Shaping a minibinder against cyclic pyranopterin monophosphate synthase

The starting design is an 86-residue helical minibinder that lays its first helix across a helix and neighbouring strands of the target, cyclic pyranopterin monophosphate synthase. Every structure and binding outcome here is computed, not measured.

Target: MEFTHLNESGRARMVDVGGKDDTNREATARACIKMNRETISMIRDGQMKKGDVLSVAQVGGIMGAKRTSDIIPMCHNIFISGVDIEFKLHEEEIEISAVAKTRGKTGIEMEALTAVSVAALTIYDMCKAVDKGMVISDIMLIKKTGGKSGDYERESI

Starting design: NEMKEEMRAILEFADNVVYNTLTALRERRDDAMEAHVMKRYYGDPDSEEDRATIRYLEALIKELEFQIRFYERLLAFTQRKLAELN

The predicted pose of the binder on its target:
């Protein structure tokens, strides 16, 4: 703690040199998209005409995370140091997971949620010609860390 | 002591440099990934220029991912050393 000289009003002003809480903050979000087994097989085998569905969805999710403050009116623009998106293919669904990272004072859970949402929408868009009954579900926060109010981790569903 | 405080200052500076470098690498990787999917979707598969661009972007993404993994380990190291000084 350092003590600096007075401001114009004559009050002593303390310089905070180490107590500020820029912290490493992470949030993990998840979504699911349900689809026919045949559609899953086409994605796994790379048989979609428009290229690799999951690579495009990954880009879409990252773009969505970076533009969250443009879409969600009450969200501030947050500096994002990283967004990583993973996919797990099951027999009739794709599980989408996004981890968003920042260093700062503001949580990053909305960016993670937007990432999985836009990734799911991108999968829907790329597959809609061959599967018209897809359902996006379970868009949820799984975990967040680094906030002053403590960590969050979702109980199992 | 003074030596411990100097080490902390050096590590905090290094951590900030590593963090900023890692963030910049991720931004470049994300941009390259976007360019790659756009070229594959909108490009002409019969164009040698477009095929060369795709190969370049694939190689760039691989190199950036390698560097990102390295800097992630380096960031973990600097964070661990800072924690050990507290």
């Amino acid at each position: 703690m350092e003590f600096t000289h007075l401001n114009e009003s004559g009050r002593a002003r303390m310089v905070d040199v180490g107590g500020k809480d820029d912290t490493n903050r992470e949030a993990t979000a998840r979504a699911c998209i349900k689809m026919n087994r045949e559609t899953i097989s086409m994605i796994r085998d790379g048989q979609m005409k428009k290229g690799d569905v999951l690579s495009v969805a990954q880009v879409g999710g990252i773009m969505g995370a970076k533009r969250t403050s443009d879409i969600i009116p009450m969200c501030h623009n947050i500096f994002i140091s990283g967004v990583d998106i993973e996919f797990k293919l099951h027999e009739e669904e794709i599980e989408i997971s996004a981890v968003a990272k920042t260093r700062g004072k503001t949580g990053i859970e909305m960016e993670a949620l937007t990432a999985v949402s836009v990734a799911a929408l991108t999968i829907y868009d790329m597959c809609k010609a061959v599967d018209k009954g897809m359902v996006i579900s379970d868009i949820m926060l799984i975990k967040k860390t680094g906030g002053k109010s403590g960590d969050y981790e979702r109980e199992s569903i | 002591n003074e030596m411990k405080e100097e080490m902390r200052a050096i590590l905090e500076f290094a951590d900030n440099v590593v963090y900023n470098t890692l963030t910049a690498l991720r931004e470049r990787r994300d941009d390259a990934m976007e360019a790659h999917v756009m070229k594959r979707y909108y490009g002409d598969p019969d164009s040698e220029e477009d095929r060369a661009t795709i190969r370049y972007l694939e190689a760039l993404i691989k190199e950036l991912e390698f560097q990102i993994r390295f800097y992630e380990r380096l960031l973990a190291f600097t964070q661990r050393k800072l924690a050990e000084l507290n």

At one end of the site, binder Asp15 forms a salt bridge with target Arg103, while binder Tyr19, Thr23 and Arg26 gather around target Ser81. Binder Arg29 and Asp30 pair with target Asp84 and Lys66. Farther along, binder Met33, Glu34 and Val37 rest on the target helix around Val59, and binder Tyr41 leans on target Lys50. Each round mutates the binder and compares the result with the incumbent, the best design so far.

Q: Can the M33L variant out-bind the starting design?

A: No, a tie is predicted. Binder Met33 sits against target Gln58 and Val59, whereas the shorter, branched leucine only grazes those two and Ile62. Staying nonpolar may matter more here than a close fit. Met33 is kept.

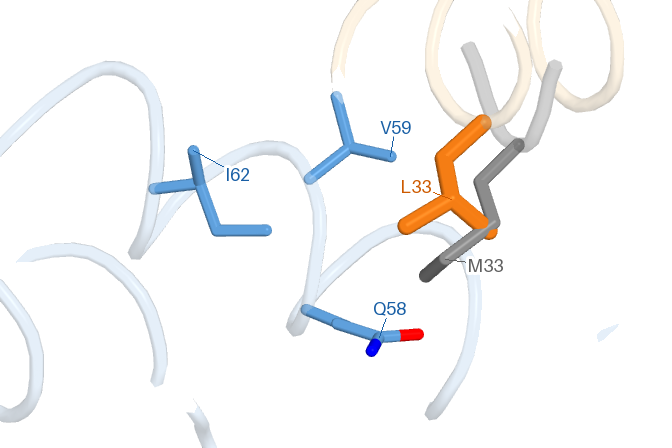
M33L beside target Gln58, Val59 and Ile62, with the old side chain gray, the new one orange and target residues blue. Each close-up shows one of several predicted models, with close polar atoms joined by dashes; the discussion ignores those that don't recur across predictions.

Q: Would L75F make a stronger or a weaker candidate?

A: Stronger, by prediction. Leu75, on the binder's second helix, just brushes target Arg103, and phenylalanine brushes Asn24 as well. The larger ring may fill out the edge of the interface, though such light contacts hardly explain the gain. This variant becomes the incumbent.

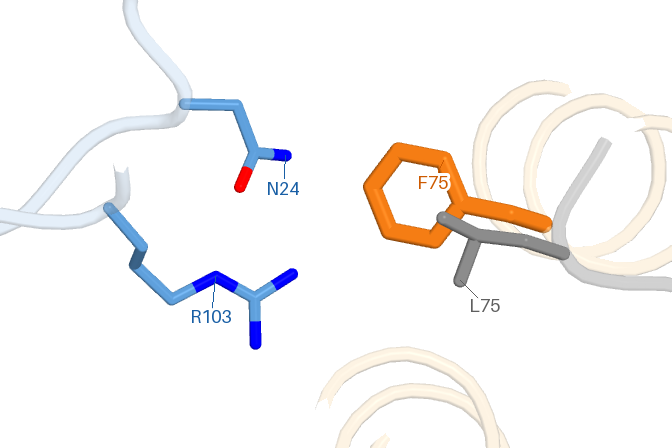
L75F with target Asn24 and Arg103.

Q: Is the D15Q variant expected to keep, gain or lose binding?

A: It is likely to lose a great deal. The salt bridge from binder Asp15 to target Arg103 becomes a neutral hydrogen bond. Binder Thr23 and Arg26 also lose hydrogen bonds to target Ser81, as does binder Gln79 to target Asn24. The negative charge may anchor this end of the helix, and Asp15 stays.

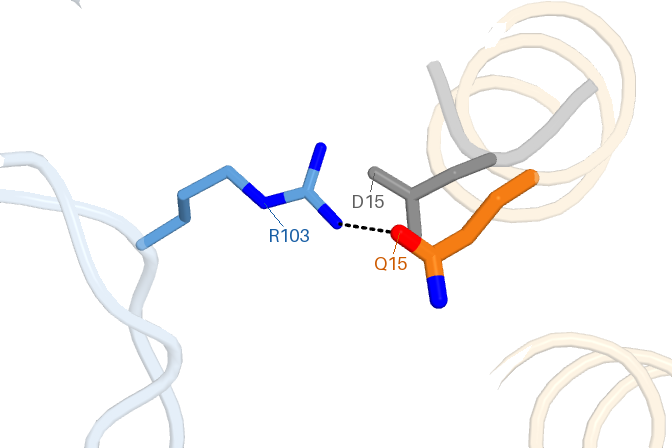
D15Q with target Arg103.

Q: Should I expect E72Q to leave binding intact, or change it?

A: Expect it to stay about intact. Glu72, on the second helix, lies near the like charge of target Asp84, while the neutral glutamine lightly touches target Lys101. Any relief from repulsion may be offset by the loss of hydrogen bonds from binder Thr23 and Arg26 to target Ser81. The incumbent stands.

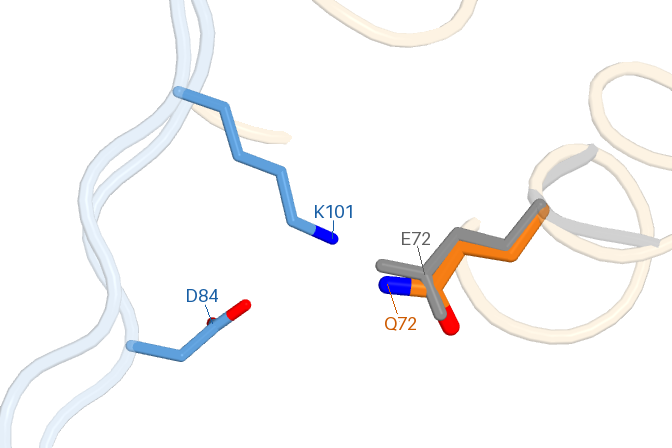
E72Q with target Asp84 and Lys101, the old binder laid onto the new pose.

Q: Can the Y41D variant out-bind the incumbent?

A: No, it is predicted to fall far short. Binder Tyr41 lies against target Lys50, but with aspartate the binder cannot be placed with confidence. There are no reliable new contacts to read, although a negative charge might be unwelcome near target Asp52 and the nonpolar Val56. The mutation is dropped.

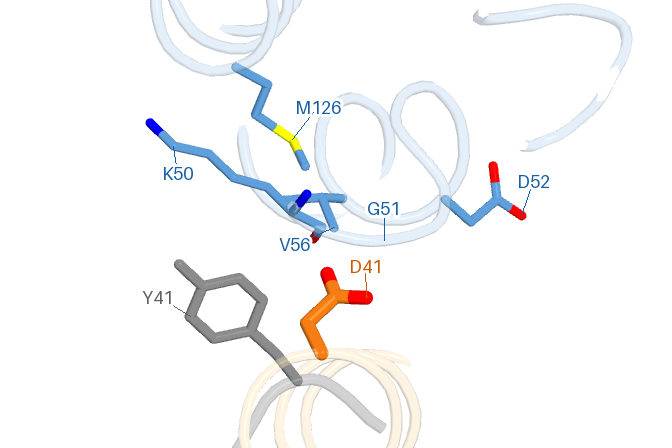
Y41D laid onto the earlier design's pose, with target Lys50, Gly51, Asp52, Val56 and Met126.

Q: Would E34Y together with F75L make a stronger or a weaker candidate?

A: Neither; the prediction is about equal. Binder Glu34 rests on target Val59, and tyrosine covers Met63 too. Returning to Leu75 gives up the touch on target Asn24, and binder Gln79 loses its hydrogen bond there. A better cover for the nonpolar patch may be cancelling the loss of Phe75. Neither mutation is adopted.

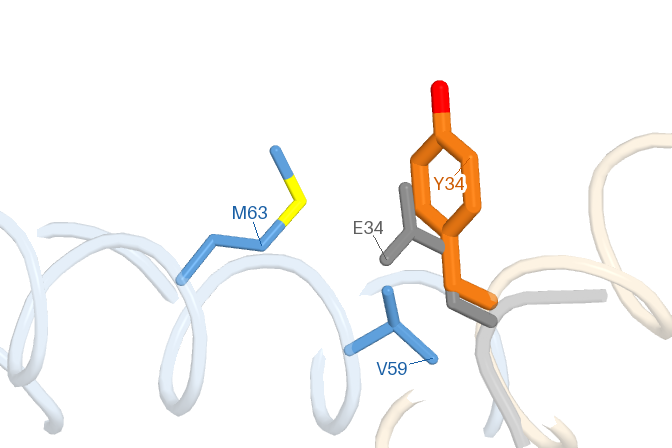
E34Y with target Val59 and Met63.

Q: Is the D15G variant expected to keep, gain or lose binding?

A: A large loss is likely. Glycine gives up the salt bridge to target Arg103 and makes no lasting contact. Binder Tyr19 gains hydrogen bonds to target Ser81 and the Thr102 backbone, but those from binder Thr23 and Arg26 to Ser81, and from binder Gln79 to target Asn24, vanish. The missing charge is a plausible cause, and glycine may also loosen the helix. Asp15 remains.

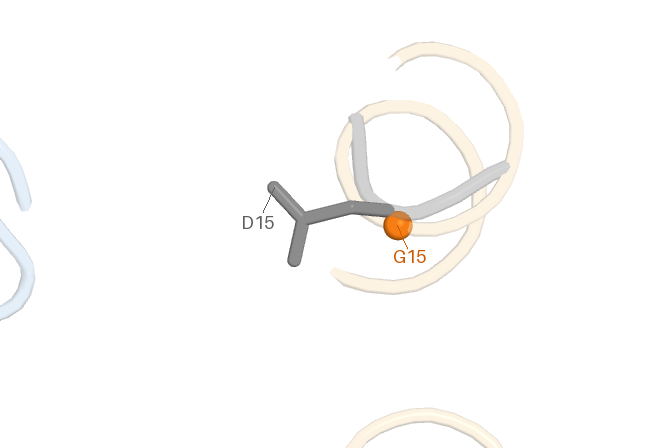
D15G, the old binder laid onto the new pose, with no target residue close enough to draw.

Q: Should I expect M33K to leave binding intact, or change it?

A: Expect a change, much for the worse. Binder Met33 nestles against target Gln58, and lysine hydrogen-bonds to it instead, while binder Thr23 and Arg26 lose hydrogen bonds to target Ser81. Since leucine is tolerated, the trouble is probably a charge placed beside the greasy target Val59 and Ile62. Met33 stays.

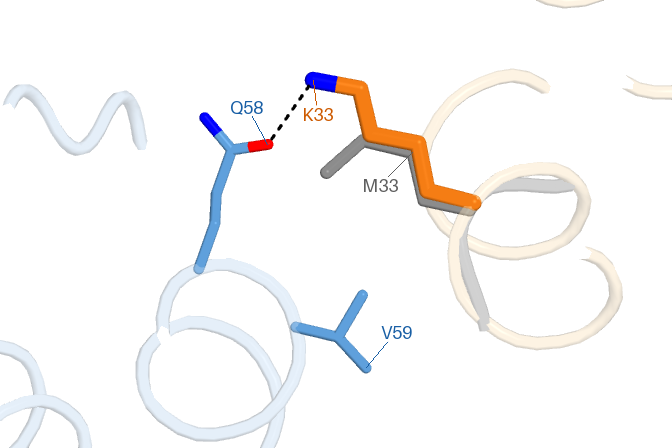
M33K with target Gln58 and Val59, the old binder laid onto the new pose.

Q: Can the Y19F variant out-bind the incumbent?

A: Yes, it is predicted to. Binder Tyr19 lies against target Ser81 and Arg103 and hydrogen-bonds to the Arg103 backbone. Phenylalanine gives up that bond but keeps the packing and extends it to target Phe79. Nonpolar contact from the ring seems worth more than the hydroxyl. The new incumbent carries Phe19 and Phe75.

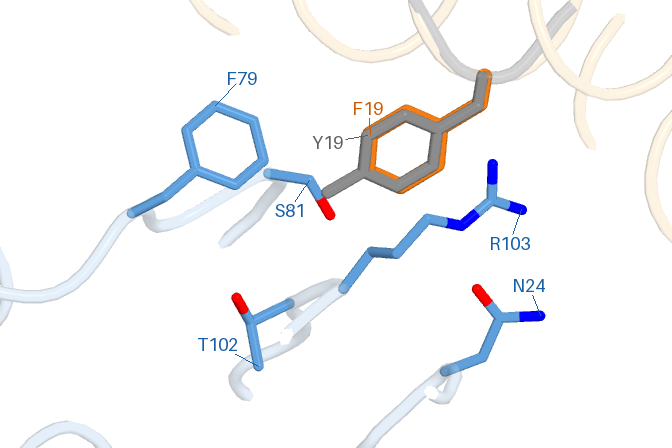
Y19F with target Asn24, Phe79, Ser81, Thr102 and Arg103.

Q: Would F19E make a stronger or a weaker candidate?

A: Far weaker, the modelling suggests. The ring of binder Phe19 spans target Phe79, Ser81 and Arg103, and with glutamate no dependable placement emerges. Even with an arginine nearby, an acid apparently cannot replace that broad, flat surface. Phe19 is retained.

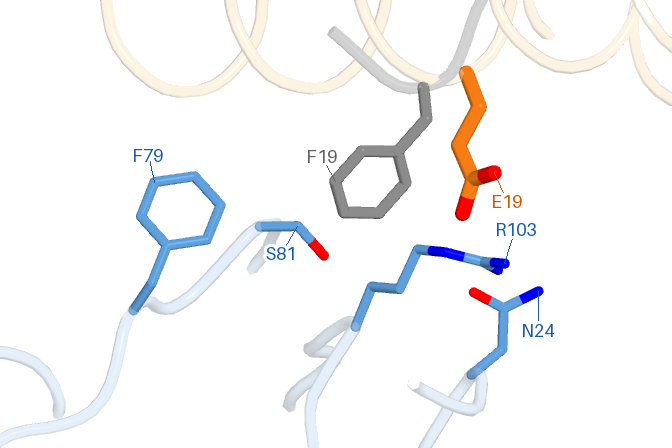
F19E with target Asn24, Phe79, Ser81 and Arg103.

Q: With D30G and F75L together, is the binder expected to keep, gain or lose binding?

A: It is likely to lose heavily. Binder Asp30 touches target Ile62 and forms a salt bridge with Lys66, and glycine does neither. Leu75 again misses target Asn24. The binder shifts, losing a salt bridge from its Glu72 to target Lys101 and the hydrogen bond from its Gln79 to target Asn24. Removing Asp30 plausibly hurts, but the blame cannot be divided, and both mutations are discarded.

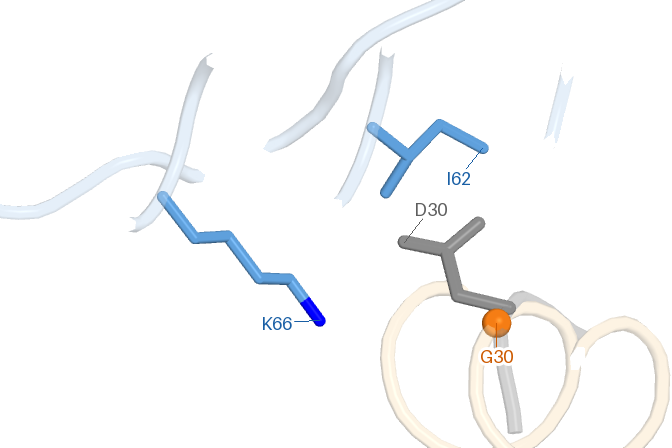
D30G with target Ile62 and Lys66.

Q: Should I expect E34R to leave binding intact, or change it?

A: Expect little change. Binder Glu34 contacts target Val59, and the longer arginine also reaches Met63. Reversing the charge matters so little that the contact probably relies on the side chain's carbon stem. The incumbent is unchanged.

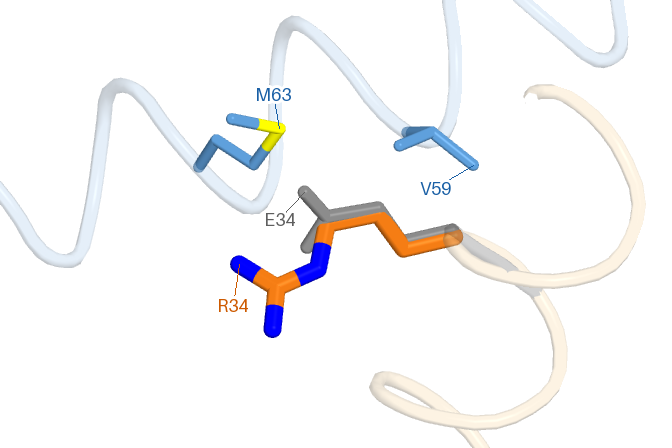
E34R with target Val59 and Met63, the old binder laid onto the new pose.

Q: Can the D15N variant out-bind the incumbent?

A: No, it falls short in the prediction. Asparagine has nearly the shape of binder Asp15, but offers target Arg103 only a hydrogen bond in place of the salt bridge. The loss is milder than with glutamine or glycine, suggesting that shape helps but cannot stand in for charge. Asp15 is kept.

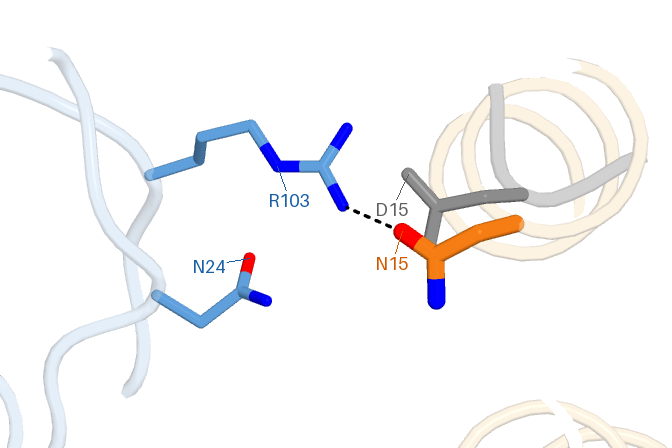
D15N with target Asn24 and Arg103.

Q: Would E34Y together with Y41A make a stronger or a weaker candidate?

A: Stronger, as modelled. Binder Tyr34 reaches target Val59 and Met63, where Glu34 meets only Val59, and Ala41 merely skims target Lys50, where Tyr41 lies against it. Covering the nonpolar patch may help, but neither mutation is tested alone, so the credit goes to the pair. The ring at 41 looks dispensable, which points to aspartate itself as the earlier problem. Both mutations join the incumbent.

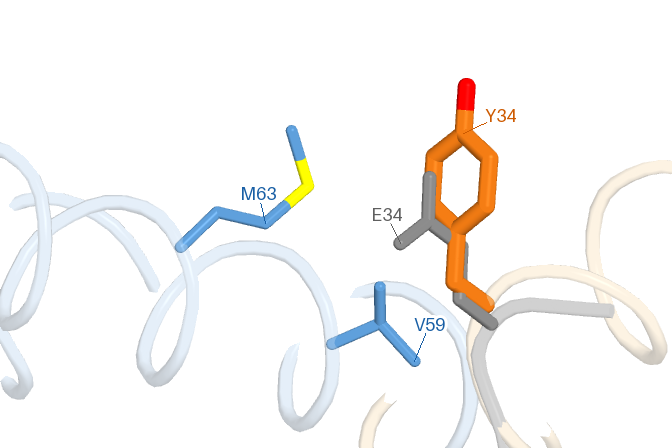
E34Y with target Val59 and Met63.

Q: On this incumbent, is D15Q expected to keep, gain or lose binding?

A: It is likely to lose badly, as before. Glutamine reduces the salt bridge with target Arg103 to a hydrogen bond, and binder Gln79 lets go of target Asn24. Gains elsewhere do not seem to make up for the missing charge, so Asp15 stays.

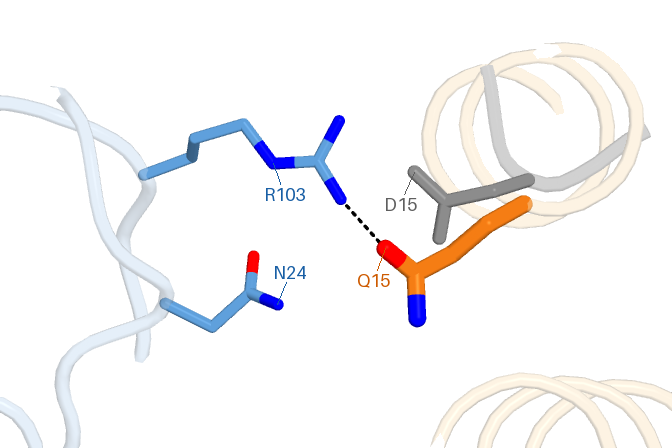
D15Q with target Asn24 and Arg103.

Q: Should I expect M33L to leave this incumbent's binding intact, or change it?

A: Expect it to remain roughly intact. Binder Met33 lies on target Gln58 and Val59, while leucine settles on Gln58 alone. A smaller nonpolar side chain again appears adequate but brings no advantage, and Met33 remains.

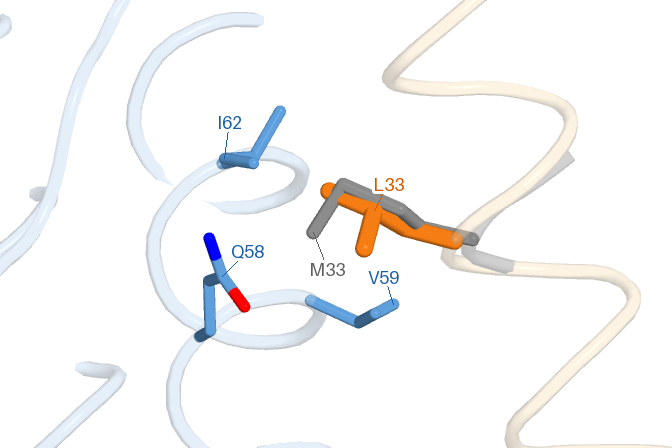
M33L with target Gln58, Val59 and Ile62.

Q: Can D15G, made on this incumbent, out-bind it?

A: No, it is computed to fall well short. Glycine leaves target Arg103 without its salt bridge and finds no stable contact of its own. The binder moves, and its Thr23 and Arg26 lose hydrogen bonds to target Ser81, which fits the idea that Asp15 holds the helix in register. The mutation is rejected.

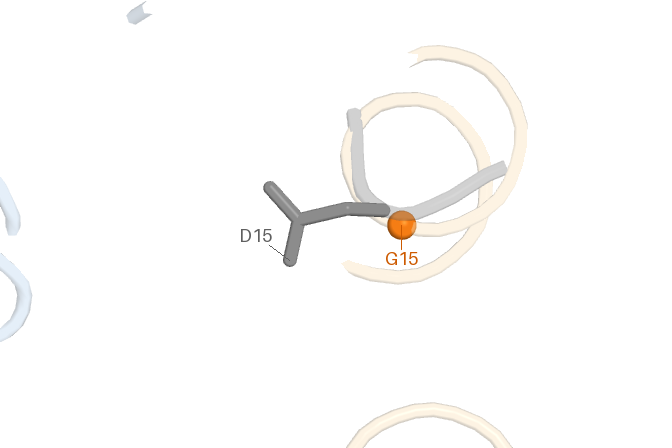
D15G, the old binder laid onto the new pose, with no target residue near enough to show.

Q: Would F75R make a stronger or a weaker candidate?

A: Much weaker, by prediction. Binder Phe75 lightly touches target Asn24 and Arg103. Arginine hydrogen-bonds to Asn24 but brings a positive charge close to Arg103, and hydrogen bonds from binder Thr23 and Arg26 to target Ser81, and from binder Gln79 to Asn24, are lost. Repulsion probably outweighs the new bond, and Phe75 stays.

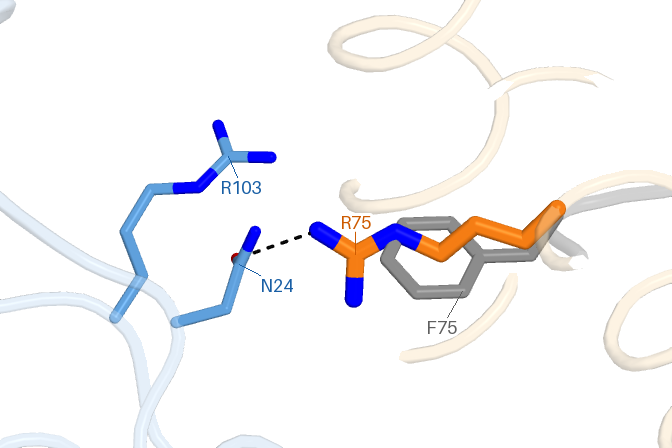
F75R with target Asn24 and Arg103.

The best design overall carries Y19F, E34Y, Y41A and L75F. It is predicted to bind far better than the start, with a confidently modelled interface.

Final design: NEMKEEMRAILEFADNVVFNTLTALRERRDDAMYAHVMKRAYGDPDSEEDRATIRYLEALIKELEFQIRFYERLFAFTQRKLAELN

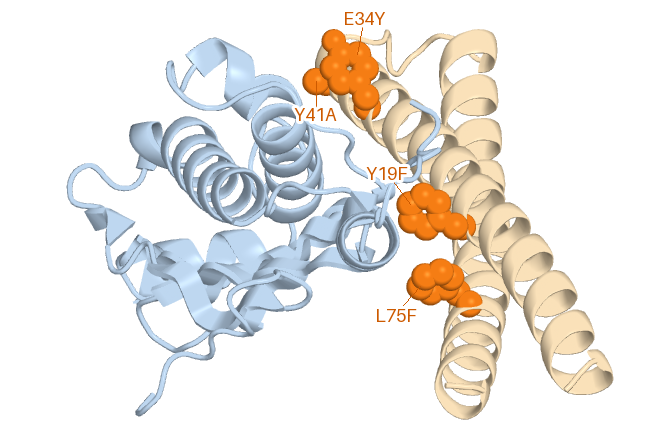
The final complex, with the target pale blue, the binder pale orange and side chains that differ from the start as orange spheres.

Around target Arg103, the predictions favor a negative charge and nonpolar rings. Binder Asp15 supplies the salt bridge, and every neutral replacement tried does worse. Phenylalanine suits binder position 19, against target Phe79, Ser81 and Arg103, and position 75, at the edge by target Asn24.

Along the target helix, they favor nonpolar cover: methionine or leucine at binder position 33, and tyrosine at 34 over target Val59 and Met63, paired with alanine at 41. The final model also has binder Val37 on this helix, salt bridges from binder Arg29 and Asp30 to target Asp84 and Lys66, and hydrogen bonds from binder Asn16 to target Arg103, binder Thr23 and Arg26 to target Ser81, and binder Gln79 to target Asn24, though none of these positions is tested alone.

The predictions argue against an acid at binder position 19 or 41, a positive charge at 33 or 75, and glycine at 15 or, less certainly, 30. A new hydrogen bond is no reason to accept a misplaced charge.